Designing a Minibinder Against an Archaeal DUF3800 Protein

Our target was a DUF3800 domain-containing protein from Archaea, possibly a single domain of it, with this sequence: MERYVYIDETGDLGEKGSRYFIITAIWVNNPAVLDRMIKNARRNKFKKELKKAQEIKANKSSPQLIEDLLKKLEVIEEFHAQSIILKKEDLHSKFLLGDKHKLYNFVCGRLGTIATDSRSLIVRIDRSKGKQSLVDDFNHYMESTFREGNHAREVEIYHSWSQSWSGLQLADVVSWAVFCKFEHGNDHYFRLIEKKIDISHIWK

The site was largely helical, mixing aromatic and charged side chains. We began with this 76-residue minibinder: MKKEIEEAKKKAKEVIEELKKEYDSRKFYKALFYVAELANEAKKSSEEDGEELNALADYLYKEAEEIKERSKRRRR

Structure prediction before any mutation:
Amino acid sequence: MERYVYIDETGDLGEKGSRYFIITAIWVNNPAVLDRMIKNARRNKFKKELKKAQEIKANKSSPQLIEDLLKKLEVIEEFHAQSIILKKEDLHSKFLLGDKHKLYNFVCGRLGTIATDSRSLIVRIDRSKGKQSLVDDFNHYMESTFREGNHAREVEIYHSWSQSWSGLQLADVVSWAVFCKFEHGNDHYFRLIEKKIDISHIWK
Amino acid sequence: MKKEIEEAKKKAKEVIEELKKEYDSRKFYKALFYVAELANEAKKSSEEDGEELNALADYLYKEAEEIKERSKRRRR
């Protein structure tokens, strides 16, 4: 059985901006369900809102759109999400704070703890935020982590553009729900998905 | 904790020597993350111990980057 993982992040890695940095992975068995969700939103209820949008981005979307997508994800039986939470004030190393790529790798390396009996795992990581350097080296580490955590025989990791992949757009939506909870103290979106998501803190 | 710090230093040195023989990103990141996690735990009870382990993480990272760059040059 193939399983599909879509990874996106929310928040800033730098000294300025958000207090939290969050990496979210979403898991499904059949990406076609995600494609249908996005197509339906674009063609029906949210057609006017999405007319000129090349992709769905949660921070530019109406609350109604976000709520609709989260409710539809929640009812997918095999859907699961994992978020890794970094509160920047809990990070004490100037080494990690001074280099966004090091910090990203450190946080992202905590993914892959979901055990499944799958033959292959296809992982897509959002490429649109300029995460090109040192990709091959870290990909080898991530393959090992996902292989062990999911008991997978084959793991393929792709760095993909979110405008081309519904799963990455929906990972963005889930990541936003988590971000709103931790950064803004507003769990309205999070509550819609909370039965399907595991939250892990880097430091606490 | 002092015992754990000395074990971490020994492990970091062992990993660096292994990486010099053949660079391996799995060994590198596992060791780095272990030291970083230990640094955070140590800071709960000792600022000095936490800072010492943060410095060890920095050292390990810098040494591994130099080793990785030398490995790339030899393959060219």
């Amino acid at each position: 059985m193939e399983r599909y993982v879509y990874i996106d992040e929310t928040g800033d890695l730098g000294e300025k901006g958000s207090r939290y940095f969050i990496i979210t992975a979403i898991w499904v068995n059949n990406p076609a369900v995600l494609d249908r969700m996005i197509k339906n939103a674009r063609r029906n209820k949210f057609k006017k809102e999405l007319k000129k949008a090349q992709e769905i981005k949660a921070n530019k979307s109406s609350p109604q759109l976000i709520e609709d997508l989260l409710k539809k994800l929640e009812v997918i039986e095999e859907f699961h999400a994992q978020s890794i939470i970094l509160k920047k004030e809990d990070l004490h190393s100037k080494f990690l704070l001074g280099d966004k790529h090091k910090l990203y790798n450190f946080v992202c390396g905590r993914l892959g703890t979901i055990a499944t009996d799958s033959r292959s795992l296809i992982v897509r990581i959002d490429r649109s935020k300029g995460k090109q350097s040192l990709v091959d080296d870290f990909n080898h580490y991530m393959e090992s982590t996902f292989r062990e955590g999911n008991h997978a025989r084959e793991v393929e990791i792709y760095h993909s553009w979110s405008q081309s992949w519904s799963g990455l757009q929906l990972a963005d939506v889930v990541s936003w729900a988590v971000f709103c909870k931790f950064e803004h103290g507003n769990d309205h979106y999070f509550r819609l998905i909370e039965k399907k998501i595991d939250i892990s803190h880097i430091w606490k | 904790m002092k015992k754990e710090i000395e074990e971490a230093k020994k492990k970091a040195k062992e990993v660096i020597e292994e990486l010099k023989k053949e660079y391996d990103s799995r060994k590198f990141y596992k060791a780095l993350f272990y030291v970083a996690e230990l640094a955070n735990e140590a800071k709960k009870s000792s600022e000095e111990d936490g800072e010492e382990l943060n410095a060890l993480a920095d050292y390990l990272y810098k040494e591994a980057e130099e080793i990785k760059e030398r490995s790339k040059r030899r393959r060219r």

All structures and binding outcomes here were computer predictions, not measurements. Each variant was built on the current lead, the best design up to that point.

The first change was E37K, in the binder's second helix, and per the model it probably impaired recognition of the target. E37 had formed a salt bridge with target R110, so lysine may have replaced attraction with repulsion in this setting, although no reliable pose emerged to show it. The starting design stayed.

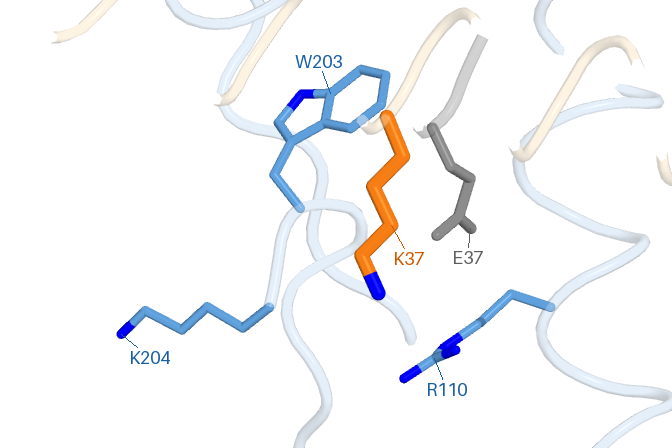
E37K is shown with target R110, W203 and K204, with the old side chain gray, the new one orange and target residues blue. The close-ups each come from a single predicted structure, whose polar contacts are dashed; the text follows the consensus of the predictions, so the two can differ.

After K30R, in the same helix, predicted binding moved neither up nor down to speak of. Arginine kept the positive charge and the salt bridge with target E148, which probably explains the tie. The change was not adopted.

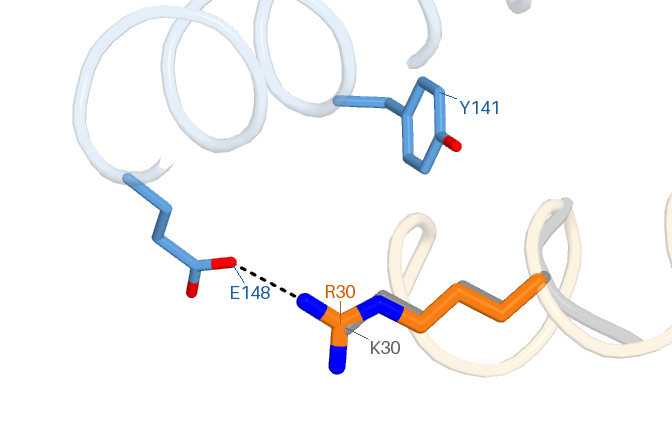
K30R is shown with target Y141 and E148.

Next came N54D with K68Q, both in the third helix, and predicted affinity improved greatly. N54 had simply rested against target S93. D54 hydrogen-bonded to S93 and to the backbone of target K94 and F95, packing along that stretch. Q68 gave up a salt bridge and only grazed target D137, while binder K30 lost its bridge to target E148. A carboxylate suits backbone amides, making D54 a plausible source of the gain, but neither change was tried alone. This variant became the current lead.

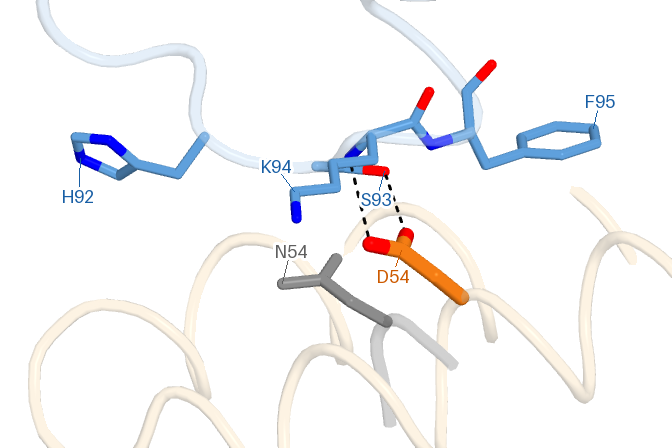
N54D is shown with target H92, S93, K94 and F95.

L32F, in the second helix, together with D54E made for a far worse binder in the prediction. L32 had lain against target F95, which D54 also touched. Larger side chains may have crowded that spot, but the model could not place the variant with confidence. Both changes were dropped.

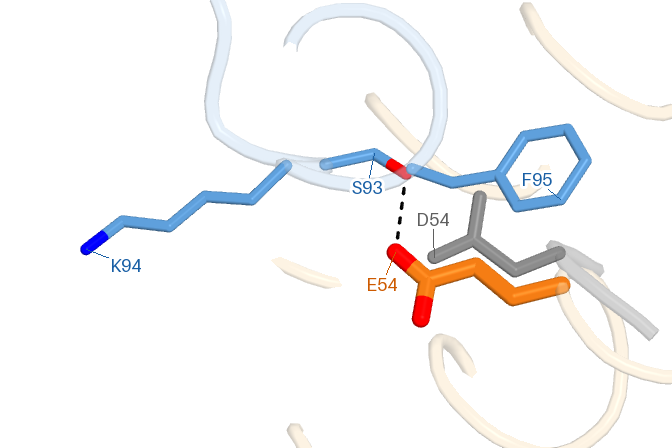
D54E is shown with target S93, K94 and F95.

E37K then returned on the current lead, and left it a stronger predicted binder. The salt bridge to target R110 gave way to neighboring like charges, yet K37 kept contact with target F106, reached W203 and hydrogen-bonded to the backbone of K204. Perhaps the altered third helix now held the binder where those contacts outweighed the repulsion. The same change had given opposite results in two backgrounds, and this time it was kept.

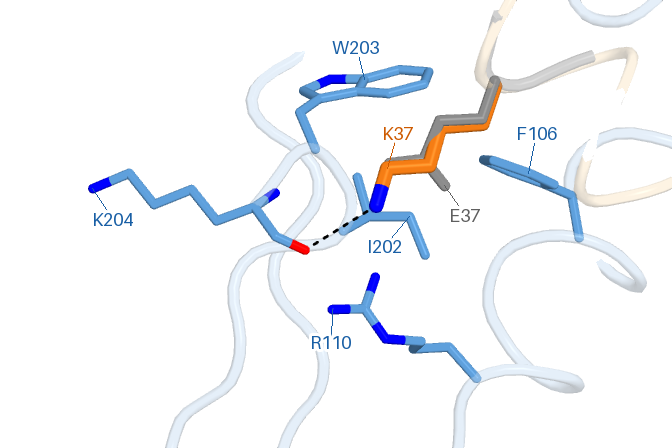
E37K is shown with target F106, R110, W203 and K204.

Per the model, N40S in the second helix with Y61N in the third probably impaired recognition severely. N40 had hydrogen-bonded to the target backbone at D90, H92 and S93; of those, the shorter serine reached only H92. N61 hydrogen-bonded to target K102 but lost the tyrosine's packing against K102 and L134. Either loss could have mattered, and the current lead stood.

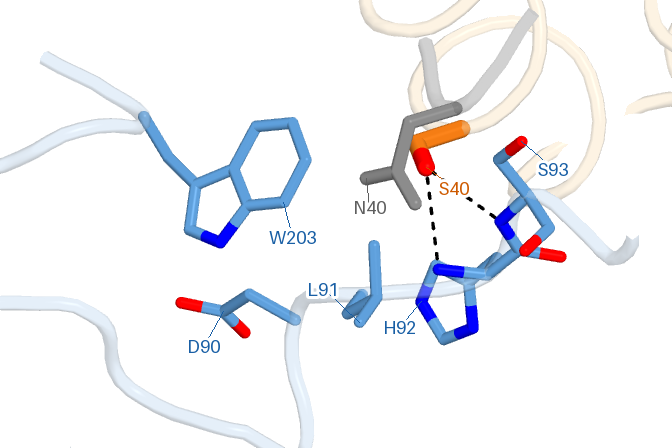
N40S is shown with target D90, H92, S93 and W203.

After Y29L and F33M, both in the second helix, modelled binding moved sharply downward. Both rings had nestled against target F138 and Y141, with Y29 also hydrogen-bonding to target D137 and F33 touching target N105 and F106. The variant had no dependable pose, so the need for aromatic rings here remained an inference. It was set aside.

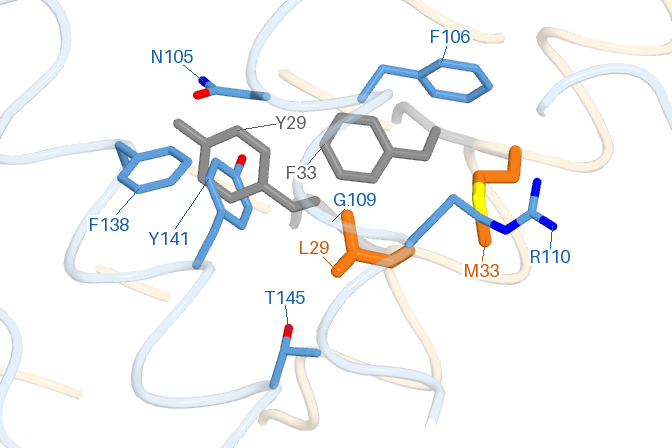
Y29L and F33M are shown with target N105, F106, F138 and Y141.

The next variant paired S25Y with Y29K, again in the second helix, and computed affinity weakened greatly. Y25 lay against target H140, Y141 and S144, without the serine's hydrogen bond to the Y141 backbone. K29 left target D137 and F138 and bonded to T145 and the G109 backbone. The binder shifted, and its loop residue Y23 also let go of D137. The new contacts apparently did not compensate, and neither change survived.

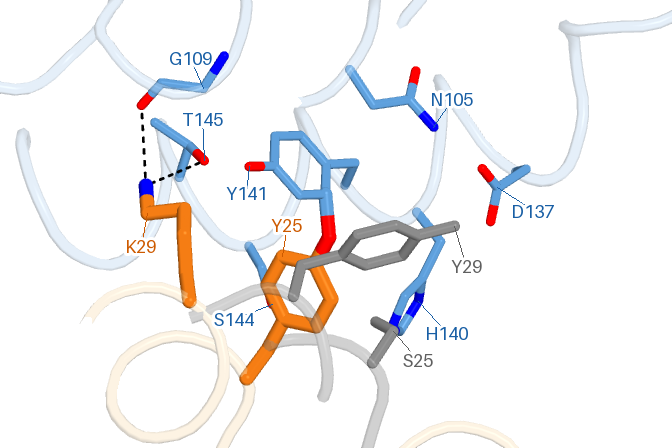
S25Y and Y29K are shown with target G109, D137, H140, Y141, S144 and T145.

Y29T with A36F, further along that helix, made for a worse predicted binder. A36 had fitted against target F95, L96 and F106. The binder now took a different pose, with F36 against target F106, G109 and R110, and T29 against target Y141 and S144. Losing one ring or making room for another might have moved it. The current lead was retained.

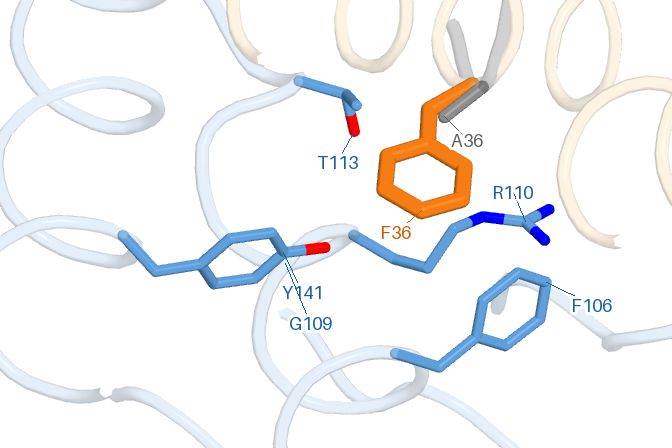
A36F is shown with target F106, G109 and R110, with the old binder laid onto the new pose.

K43Q in the second helix and S71R in the third left the design a stronger binder, by the model's estimate. Q43 touched target H92 as the lysine had, and position 71 made no lasting target contact before or after. Binder K44 gained contact with H92, while binder A36 lost contact with target F95. These contacts did not really explain the gain. Both changes were carried forward.

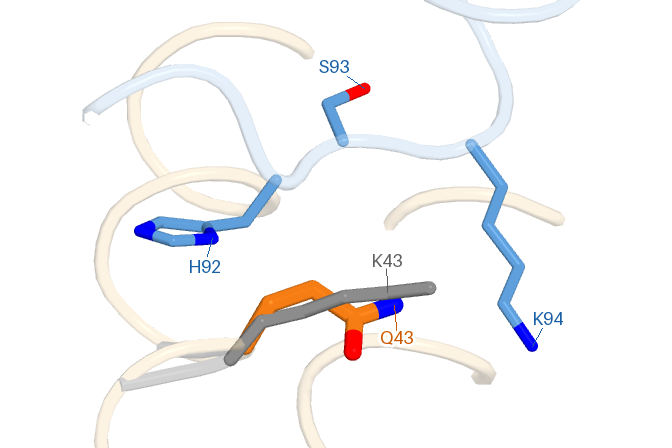
K43Q is shown with target H92, S93 and K94.

A36Y, with D58F in the third helix, probably did great harm to recognition, according to the model. Y36 added target F95 to the alanine's contacts with L96 and F106, and F58 leaned on F95, which the aspartate had only brushed. However, binder L32, N40 and D54 lost their packing against target F95, S93 and K94, respectively. The added bulk may have displaced those neighbors, and the pair was discarded.

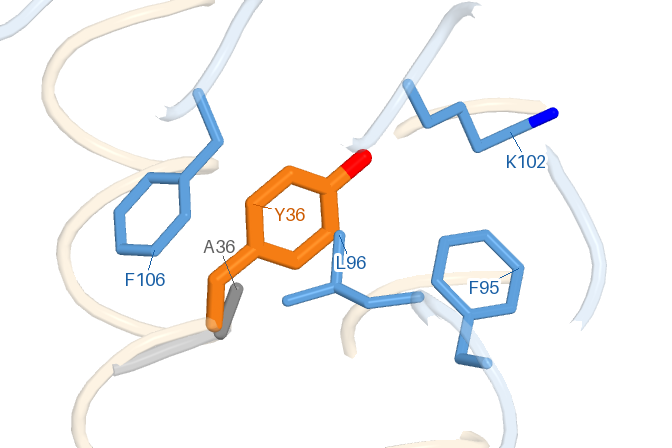
A36Y is shown with target F95, L96, K102 and F106.

After Y29E alone, predicted binding fell far below that of the current lead. Glutamate abandoned target D137, F138 and Y141 for a salt bridge with R110. The pose shifted, and binder Y23 and S25 also lost D137. A new charge pair seemed a poor substitute for the tyrosine's ring and hydroxyl, so Y29 stayed.

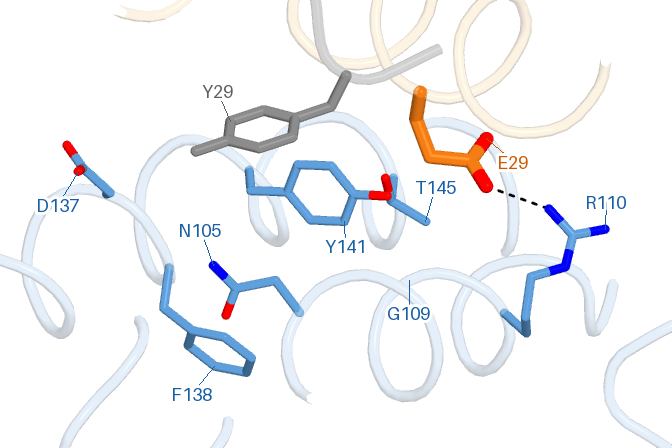
Y29E is shown with target R110, D137, F138 and Y141.

As for N40Q, it weakened predicted affinity. Glutamine preserved the backbone hydrogen bonds to target D90, H92 and S93, but no longer packed against S93, and binder K37 lost contact with target F106. Keeping the amide was apparently not enough without asparagine's length. N40 remained.

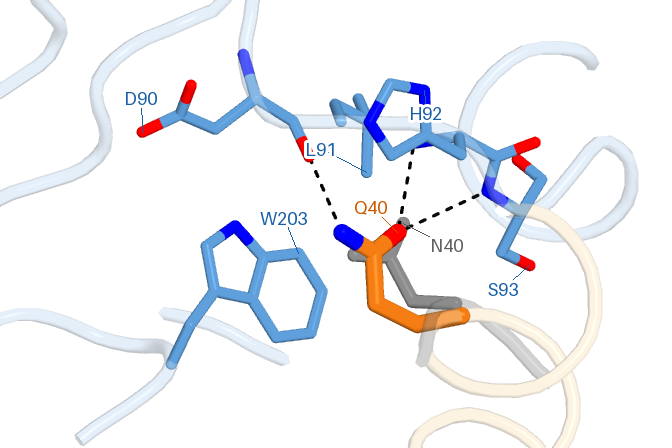
N40Q is shown with target D90, L91, H92, S93 and W203.

Y29K, now by itself, made for a much worse binder in the model. Lysine still touched target Y141 and hydrogen-bonded to T145, but lost D137 and F138. The binder slid, taking its Y23 and S25 away from D137, and a new salt bridge between binder D58 and target K102 did not rescue it. This again suggested that tyrosine held the pose, and the change was rejected.

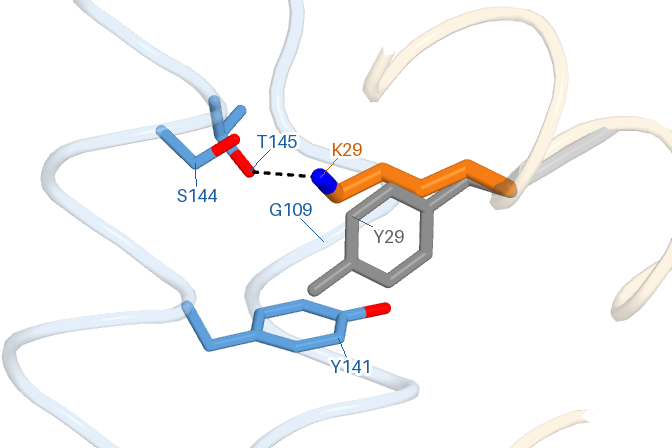
Y29K is shown with target G109, Y141, S144 and T145, with the old binder laid onto the new pose.

A36P, with E51K in the third helix, left a far weaker predicted binder. P36 touched target F95 and L96 but no longer F106, and K51 lost the glutamate's salt bridge to target K94. Binder Y29 lost its hydrogen bond to target D137, and binder F33 parted from target N105 and F138. Proline may have distorted the helix, though the charge reversal could also have been responsible. Neither was kept.

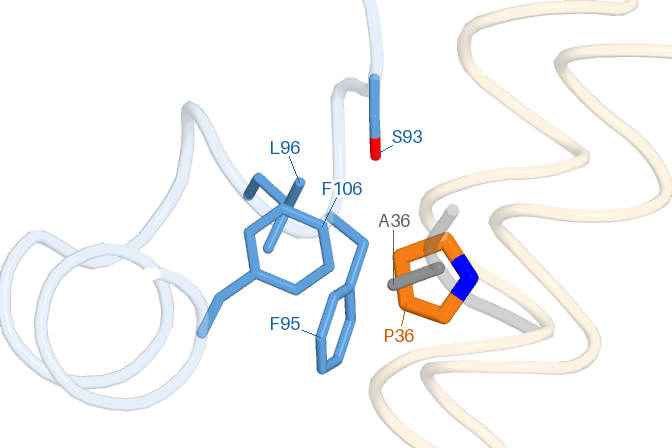
A36P is shown with target S93, F95, L96 and F106.

Per the model, N40L with A57Y, in the third helix, probably impaired recognition greatly. Leucine could not supply the side-chain hydrogen bonds of N40, and tyrosine may have been too large where A57 met target F95. With no trustworthy pose, these explanations remained tentative. The current lead was unchanged.

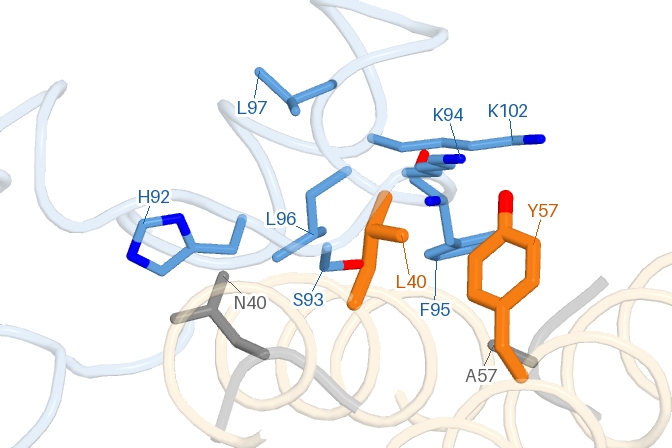
N40L and A57Y are shown with target H92, S93, F95 and K102, with the variant laid onto the earlier design's pose.

The best design therefore carried E37K, K43Q, N54D, K68Q and S71R. It had a confidently modelled interface and was predicted to bind far better than the start. Its sequence was: MKKEIEEAKKKAKEVIEELKKEYDSRKFYKALFYVAKLANEAQKSSEEDGEELDALADYLYKEAEEIQERRKRRRR

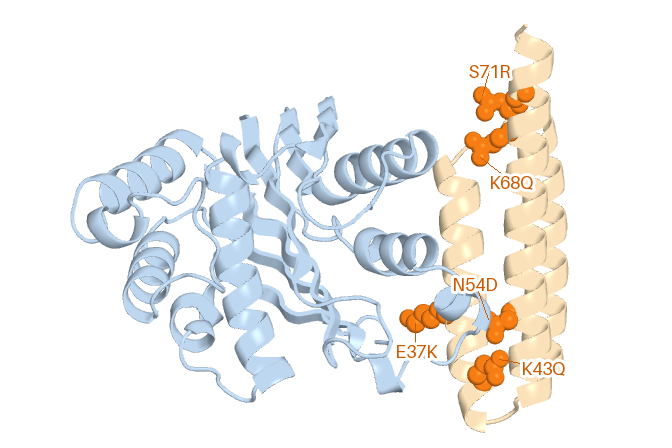
The whole final complex is shown with the target pale blue, the binder pale orange and side chains that differ from the start as orange spheres.

So what did this target want? The predictions favored tyrosine at binder position 29, against target D137, F138 and Y141, with F33 beside it. Along target D90 to F95, they favored short polar side chains that bonded to backbone, namely binder N40 and probably D54. Near target F95, L96 and F106, they favored keeping binder L32 and the small A36 and A57, although that evidence, like that for F33, came from paired changes. Lysine at binder position 37 was favored only once D54 and Q68 were present.

The predictions argued against replacing binder Y29, even for a new salt bridge, and against altering the length or chemistry of N40. Less certainly, they disfavored bulk or proline at binder position 36, large rings crowding target F95, and reversing the charge of binder E51 opposite target K94.